A binder for this site on a bacterial RNA-binding S4 domain-containing protein faces a mixed chemical problem. One target helix exposes leucines and a methionine, while the neighboring strands and the C-terminal helix are rich in charged side chains. Covering nonpolar surface is generally favorable, but stripping water from a charge is costly unless a partner replaces it.

The target sequence is: MAKAHRELPGEMRIDKWLKTVRIFKKREEAATACELGRVKLNGQVAKASRPVKAGDKITVKVNKTYRELEVLQIPVRGLSARDAKLAYDEKTPELSEEAKLLLKMQQEAERKNKRKFKGRPTKKERRDLGKLRGL

The starting binder, a 92-residue helical miniprotein, is: SPLSPLQLMRAFAEIVRQQGPGTSEEMQRRYRRHDEALARFLRAHLAGDDRAARAAAREAFSILREIFPDDEDYQRLKRLFLTMAREARRAQ

Computed backbone of the complex, before any changes:
Amino acid sequence: MAKAHRELPGEMRIDKWLKTVRIFKKREEAATACELGRVKLNGQVAKASRPVKAGDKITVKVNKTYRELEVLQIPVRGLSARDAKLAYDEKTPELSEEAKLLLKMQQEAERKNKRKFKGRPTKKERRDLGKLRGL
Amino acid sequence: SPLSPLQLMRAFAEIVRQQGPGTSEEMQRRYRRHDEALARFLRAHLAGDDRAARAAAREAFSILREIFPDDEDYQRLKRLFLTMAREARRAQ
Repeated sequence: MAKAHRELPGEMRIDKWLKTVRIFKKREEAATACELGRVKLNGQVAKASRPVKAGDKITVKVNKTYRELEVLQIPVRGLSARDAKLAYDEKTPELSEEAKLLLKMQQEAERKNKRKFKGRPTKKERRDLGKLRGL
Repeated sequence: SPLSPLQLMRAFAEIVRQQGPGTSEEMQRRYRRHDEALARFLRAHLAGDDRAARAAAREAFSILREIFPDDEDYQRLKRLFLTMAREARRAQ
């Protein structure tokens, strides 16, 4: 039974590619992300060994955020951080100012809760939000 | 509050998409279903219709769980939903 793998010209394992272009620092991290179902190739969850080529689309979860990448290059060896950005095109949208403000409001709410203060919203407001929280 | 209730809802929907696992056709359907539940929730929530608001929230949370199968992500987004809901009433 043949166990040898063969990379075609212009193809690379997705875990190796993700490390080579510096999406992950270590290949082990990229392989773990594949095992956890955090990497999709052309819309399908990808195993670490899945080959990628130029034109392929990758969705990968990094630090709680999904990045959307299109493969431009299959490098032969490791790249500098600057050159690594040339190997793919990223389509991850930036948040609007309104979305950033909502996240900031959440951070403030969480900071106040950690301080164990006795602050009191209205009794009705607290009761109504509690019902939603229990869902 | 510097944001209107509608701006808060749209901001939440935007964050859900930005932190969600992609833009495939399947995922776009889930985001649209979620947006529809959010709109129903906001309308009921601002009107003080508690029963309708809870029903819409339950639906929104069910879809949110489909989008974010990791429980830590789901709970984070649910907390953000609650902040949006609180701020929407304060902005009213």

All structures and binding effects here are computed, and none has been tested experimentally. Each variant adds a pair of substitutions to the reference, meaning the best design so far, and is compared with it. Residues belong to the binder unless identified as the target's.

The F41S/R54K variant is predicted to bind about as tightly as the reference. In helix 2, serine gives up the contact F41 makes with target L132. In helix 3, R54 sits near the like charge of target K131, whereas K54 rests against target L135. Lost packing and eased repulsion may cancel, or both may matter little. Neither substitution is kept.

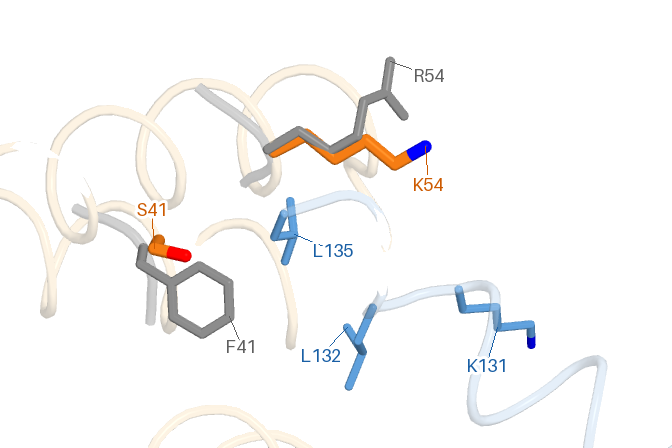
R54K and F41S beside target K131, L132 and L135, with old side chains in gray, new ones in orange and target residues in blue. In every panel, a dashed line is a polar contact in that particular model; the description keeps to bonds found in a majority of the models.

Against the target, the modeled Q18F/S24D variant performs on par with the reference. F18, in helix 1, retains contact with target L95 and also reaches target T65, while loop residue D24 only grazes target G43. These additions bring no clear benefit, so the starting design stays.

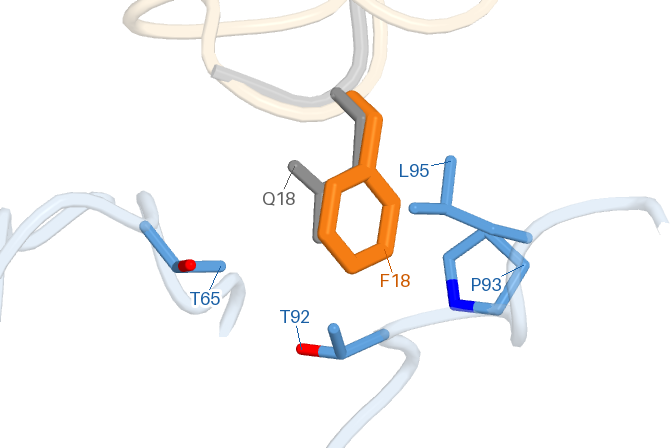
Q18F with target T65, T92, P93 and L95.

With S24D and L77N, the binder is predicted to outperform the reference. Where S24 has no steady partner, D24 now forms a salt bridge with target K40 and lies against target G43, and the P21 backbone hydrogen-bonds to the same lysine. This plausibly anchors the loop. Yet S24D gives no gain alongside Q18F, so N77 in helix 4 may help indirectly, despite making no steady contact. Both substitutions enter the new reference.

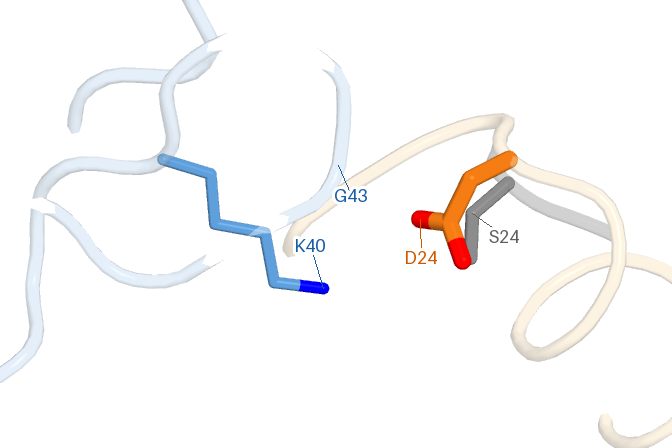
S24D with target K40 and G43.

The E14I and D73F substitutions greatly reduce predicted affinity, leaving no reliable binding pose. In the reference, E14 in helix 1 hydrogen-bonds to the backbone and side chain of target S96, and D73 in helix 4 pairs with target K61. Nonpolar side chains can supply neither interaction, so either loss could be responsible.

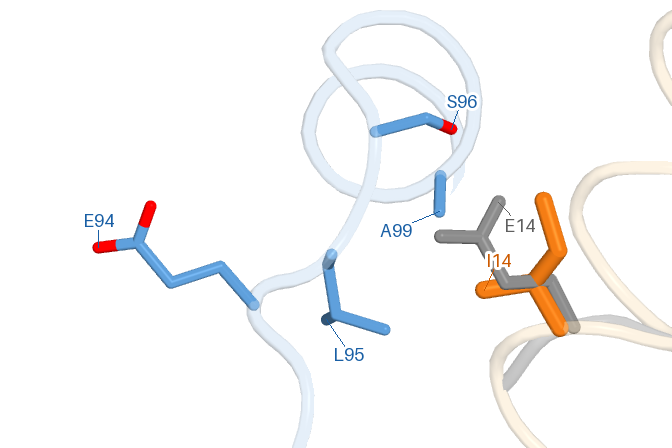
E14I overlaid on the reference pose, with target E94, L95, S96 and A99.

The D50S/D70M variant is expected to bind far less tightly than the reference, and its placement on the target is uncertain. D50 in helix 3 only brushes target K131, but loop residue D70 forms a salt bridge with target K61. Losing that charge pair seems the likelier cause.

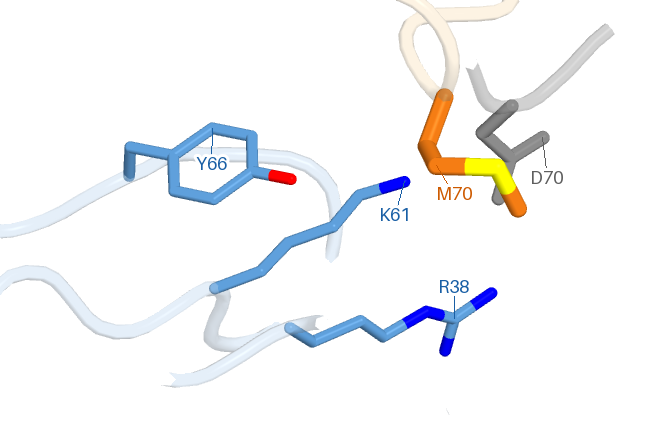
D70M overlaid on the reference pose, with target R38, K61 and Y66.

The T23A/L82E variant performs far worse in the prediction, with no dependable pose. Alanine shortens a loop side chain that rests on target E68. L82, in helix 4, lies against target L132 and R133, and although glutamate might pair with arginine, partly burying its charge beside leucine could be costly.

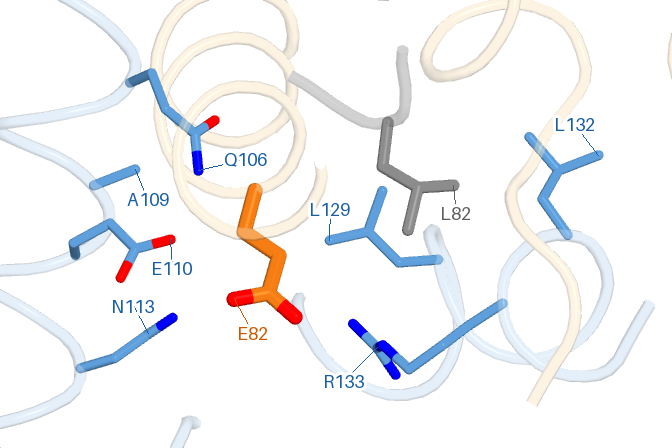
L82E overlaid on the reference pose, with target residues including E110, L129, L132 and R133.

With L3Y and E14H, the modeled binder underperforms the reference by a wide margin. Near the N-terminus, Y3 keeps leucine's contacts with target E98 and L101. H14 finds the backbone of target E94 but loses the hydrogen bonds to target S96, and neighboring A11 and I15 lose some packing. This suggests that glutamate helps seat helix 1.

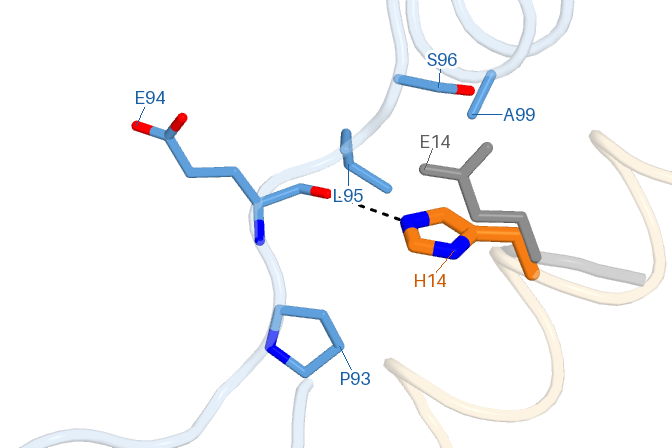
E14H with target P93, E94, L95, S96 and A99.

The R54P and E87A substitutions are neutral for predicted affinity and are not retained. Proline replaces the repulsion near target K131 with packing, though it can also strain a helix. Alanine in helix 4 gives up most of the contact with target M105. Neither original side chain appears essential.

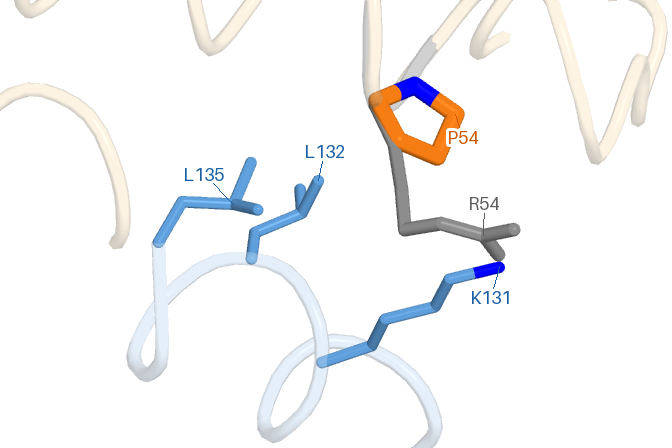
R54P with target K131, L132 and L135.

The S1Q/D73Q variant is predicted to bind less tightly than the reference. Residue 1 hardly meets the target in either form, although adjacent P2 loses its contacts. Q73 still touches target K61 but cannot form a salt bridge, which suggests that charge matters here beyond simple contact.

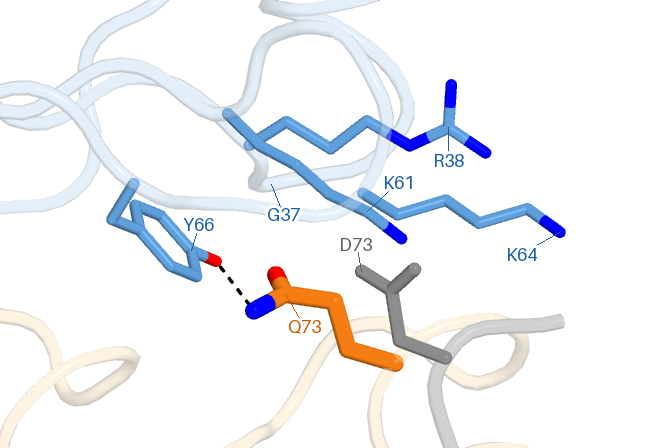
D73Q with target residues including R38, K61, K64 and Y66.

Against the target, the modeled E14H/L80M variant performs worse than the reference. M80, in helix 4, preserves leucine's contacts with target L102, L103 and Q106. This time H14 bonds to the backbone of target S96, but it still misses the serine hydroxyl. That missing bond is a plausible cause, though the more flexible methionine may contribute.

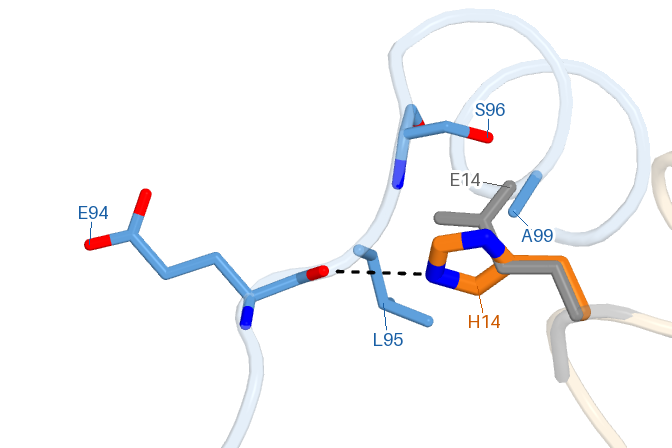
E14H with target E94, L95, S96 and A99.

With D70Y and E72D, the binder is expected to underperform the reference. Y70 abandons the salt bridge to target K61, instead lying against target L36 and R38 and bonding to that leucine's backbone. In helix 4, D72 trades a marginal contact with target K64 for a salt bridge with target R38. The new interactions apparently fail to compensate.

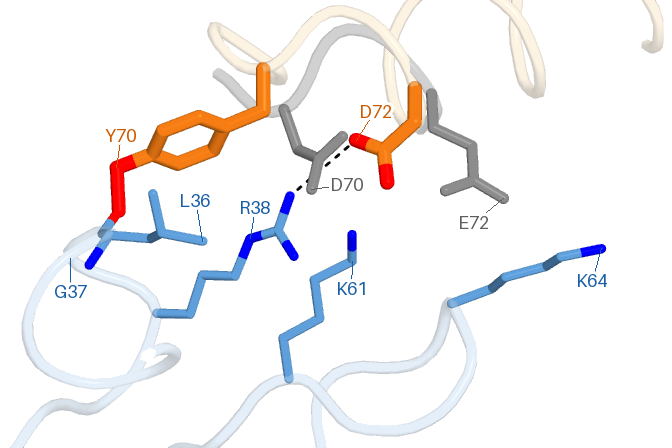
D70Y and E72D with target L36, G37, R38, K61 and K64.

The L82I and E87R substitutions leave computed affinity about the same, and the reference stands. Isoleucine covers target L132 and R133 as leucine does. R87 touches target M105 as glutamate does, despite the reversed charge, so that contact probably relies on the side chain's hydrocarbon portion.

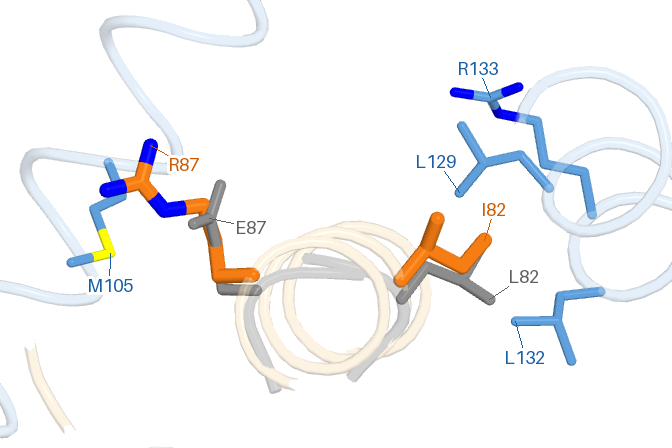
L82I and E87R with target M105, L129, L132 and R133.

The P2I/A11Y variant is predicted to bind far less tightly, and no trustworthy pose emerges. In the reference, P2 lies on target L101 and M105, while A11 in helix 1 fits against target E98, A99 and L102. A tyrosine ring probably crowds this close approach of helices, although the lost proline may also count.

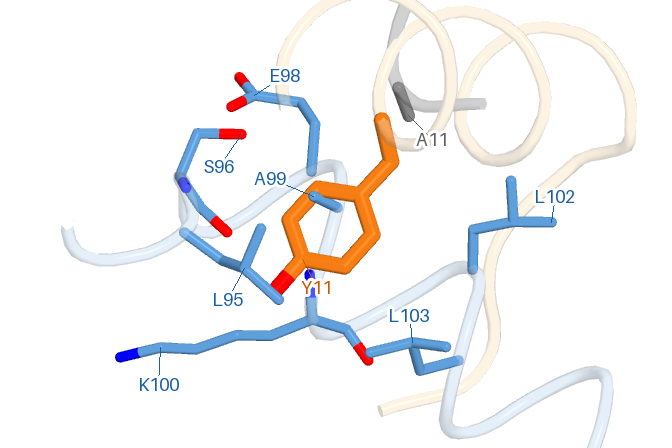
A11Y overlaid on the reference pose, with target residues including E98, A99 and L102.

The modeled F61L/L82F variant performs on par with the reference and is set aside. L61 in helix 3 largely withdraws from target L135, and F82 keeps target L132 but loses target R133. Meanwhile R54 gains hydrogen bonds to the target backbone at K131 and R133. This region seems able to exchange one set of contacts for another.

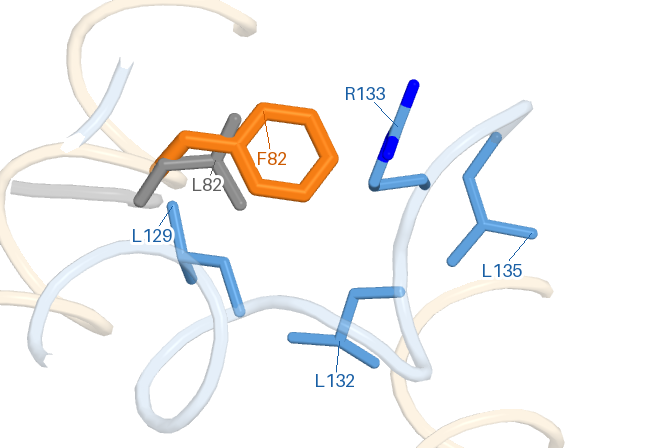
L82F with target L129, L132, R133 and L135.

With E72W and D73N, the binder falls far below the reference in the prediction and cannot be placed with confidence. E72 only skims target K64, whereas D73 pairs with target K61. Asparagine keeps aspartate's shape without its charge, again implicating that salt bridge, but the bulky tryptophan could also be disruptive.

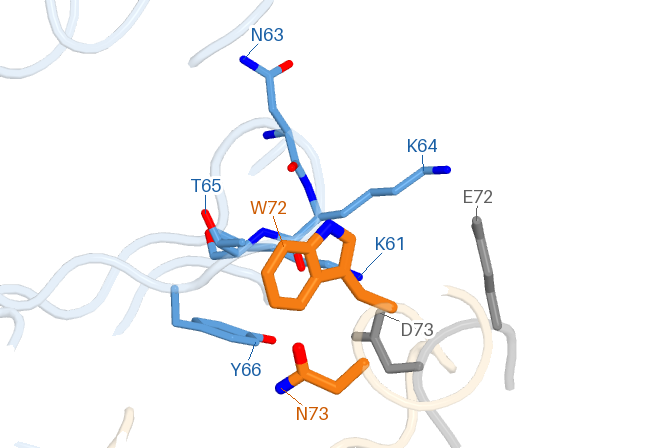
E72W and D73N overlaid on the reference pose, with target K61, N63, K64, T65 and Y66.

The Q18F and Q19F substitutions enhance predicted affinity. In helix 1, F18 extends the contact with target L95 across target P93 and E94, while F19 exchanges a glancing contact with target Y66 for packing against target T65. Nearby, T23 gains hydrogen bonds to target E68 and K91. Since Q18F is neutral alongside S24D, the gain may come from F19 or from the rings covering this surface together. Both are carried into the new reference.

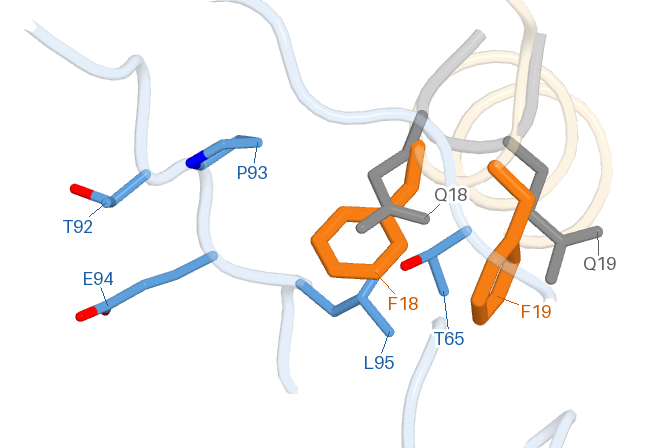
Q18F and Q19F with target T65, T92, P93, E94 and L95.

The I15F/D73I variant is expected to bind far less tightly than this reference. I15 in helix 1 nestles among target A99, L102 and L103, but phenylalanine reaches only the last, suggesting a poor fit. I73 touches target Y66 and forfeits the salt bridge to target K61. Both changes could contribute.

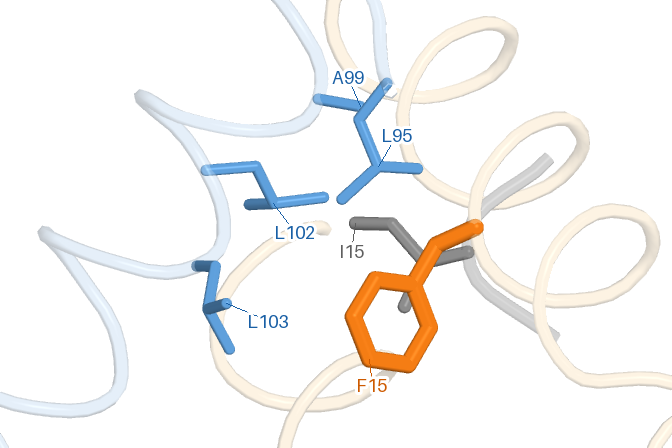
I15F with target L95, A99, L102 and L103.

The modeled D24Q/L80Q variant performs far worse than the reference, with no convincing pose. Q24 lacks the charge that pairs with target K40, and Q80 would put a polar amide against target L102 and L103, whose side chains cannot satisfy its hydrogen bonds. The two effects cannot be separated here.

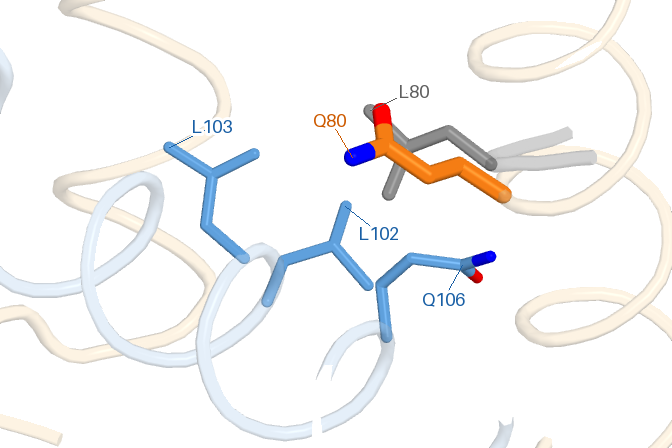
L80Q overlaid on the reference pose, with target L102, L103 and Q106.

With F12H and L80Y, the binder is predicted to underperform the reference severely, and its pose shifts. Residue 12 in helix 1 is marginal to target L102 in either form. Y80 keeps target Q106 but loses target L102 and L103, perhaps because the ring is too large. Histidine might also disturb the binder's own packing.

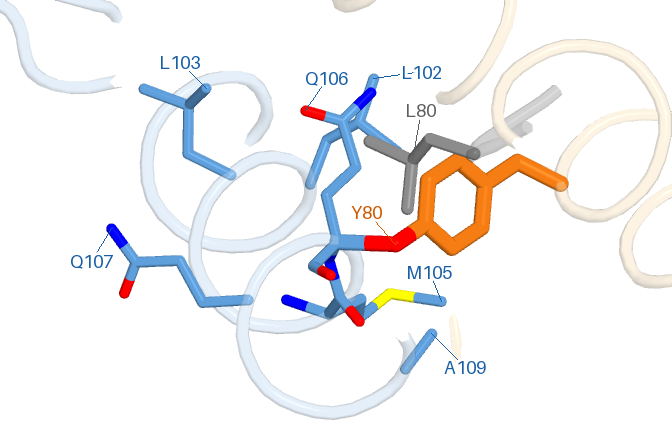
L80Y with target residues including L102, L103, M105 and Q106.

The best design overall carries Q18F, Q19F, S24D and L77N. It is predicted to bind far better than the starting binder, with a confidently modeled interface.

Its sequence is: SPLSPLQLMRAFAEIVRFFGPGTDEEMQRRYRRHDEALARFLRAHLAGDDRAARAAAREAFSILREIFPDDEDYQRNKRLFLTMAREARRAQ

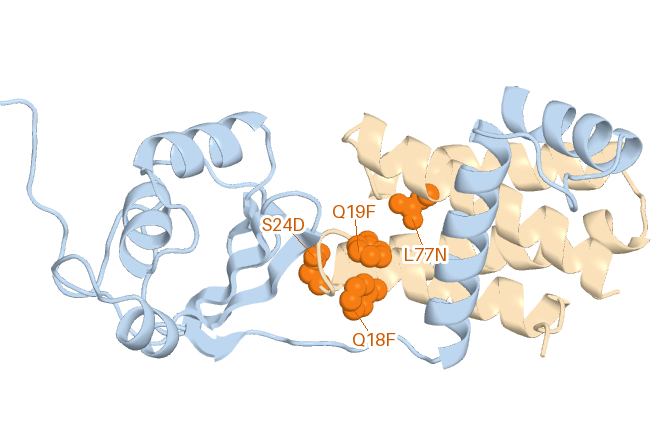
The final complex, with the target in pale blue, the binder in pale orange and the substituted side chains as orange spheres.

The predictions favor a closely fitted nonpolar center flanked by specific polar partners, though paired substitutions make each position's role an inference. Against the target helix bearing A99, L102 and L103, they favor small A11 and aliphatic I15 and L80. Variants with aromatic rings at these positions, or glutamine at 80, fare much worse. Aromatic bulk is better placed at 18 and 19 together, over target T65 and P93 to L95.

Around that center, the models favor acidic side chains: E14 for target S96, D24 for target K40, and D70 and D73 for target K61. Every variant replacing E14, D70 or D73 loses predicted affinity, so even similarly shaped neutral replacements are best avoided. Positions 41, 54, 61 and 87 appear more forgiving, and position 82 accepts leucine, isoleucine or phenylalanine against target L132 but is probably best kept nonpolar.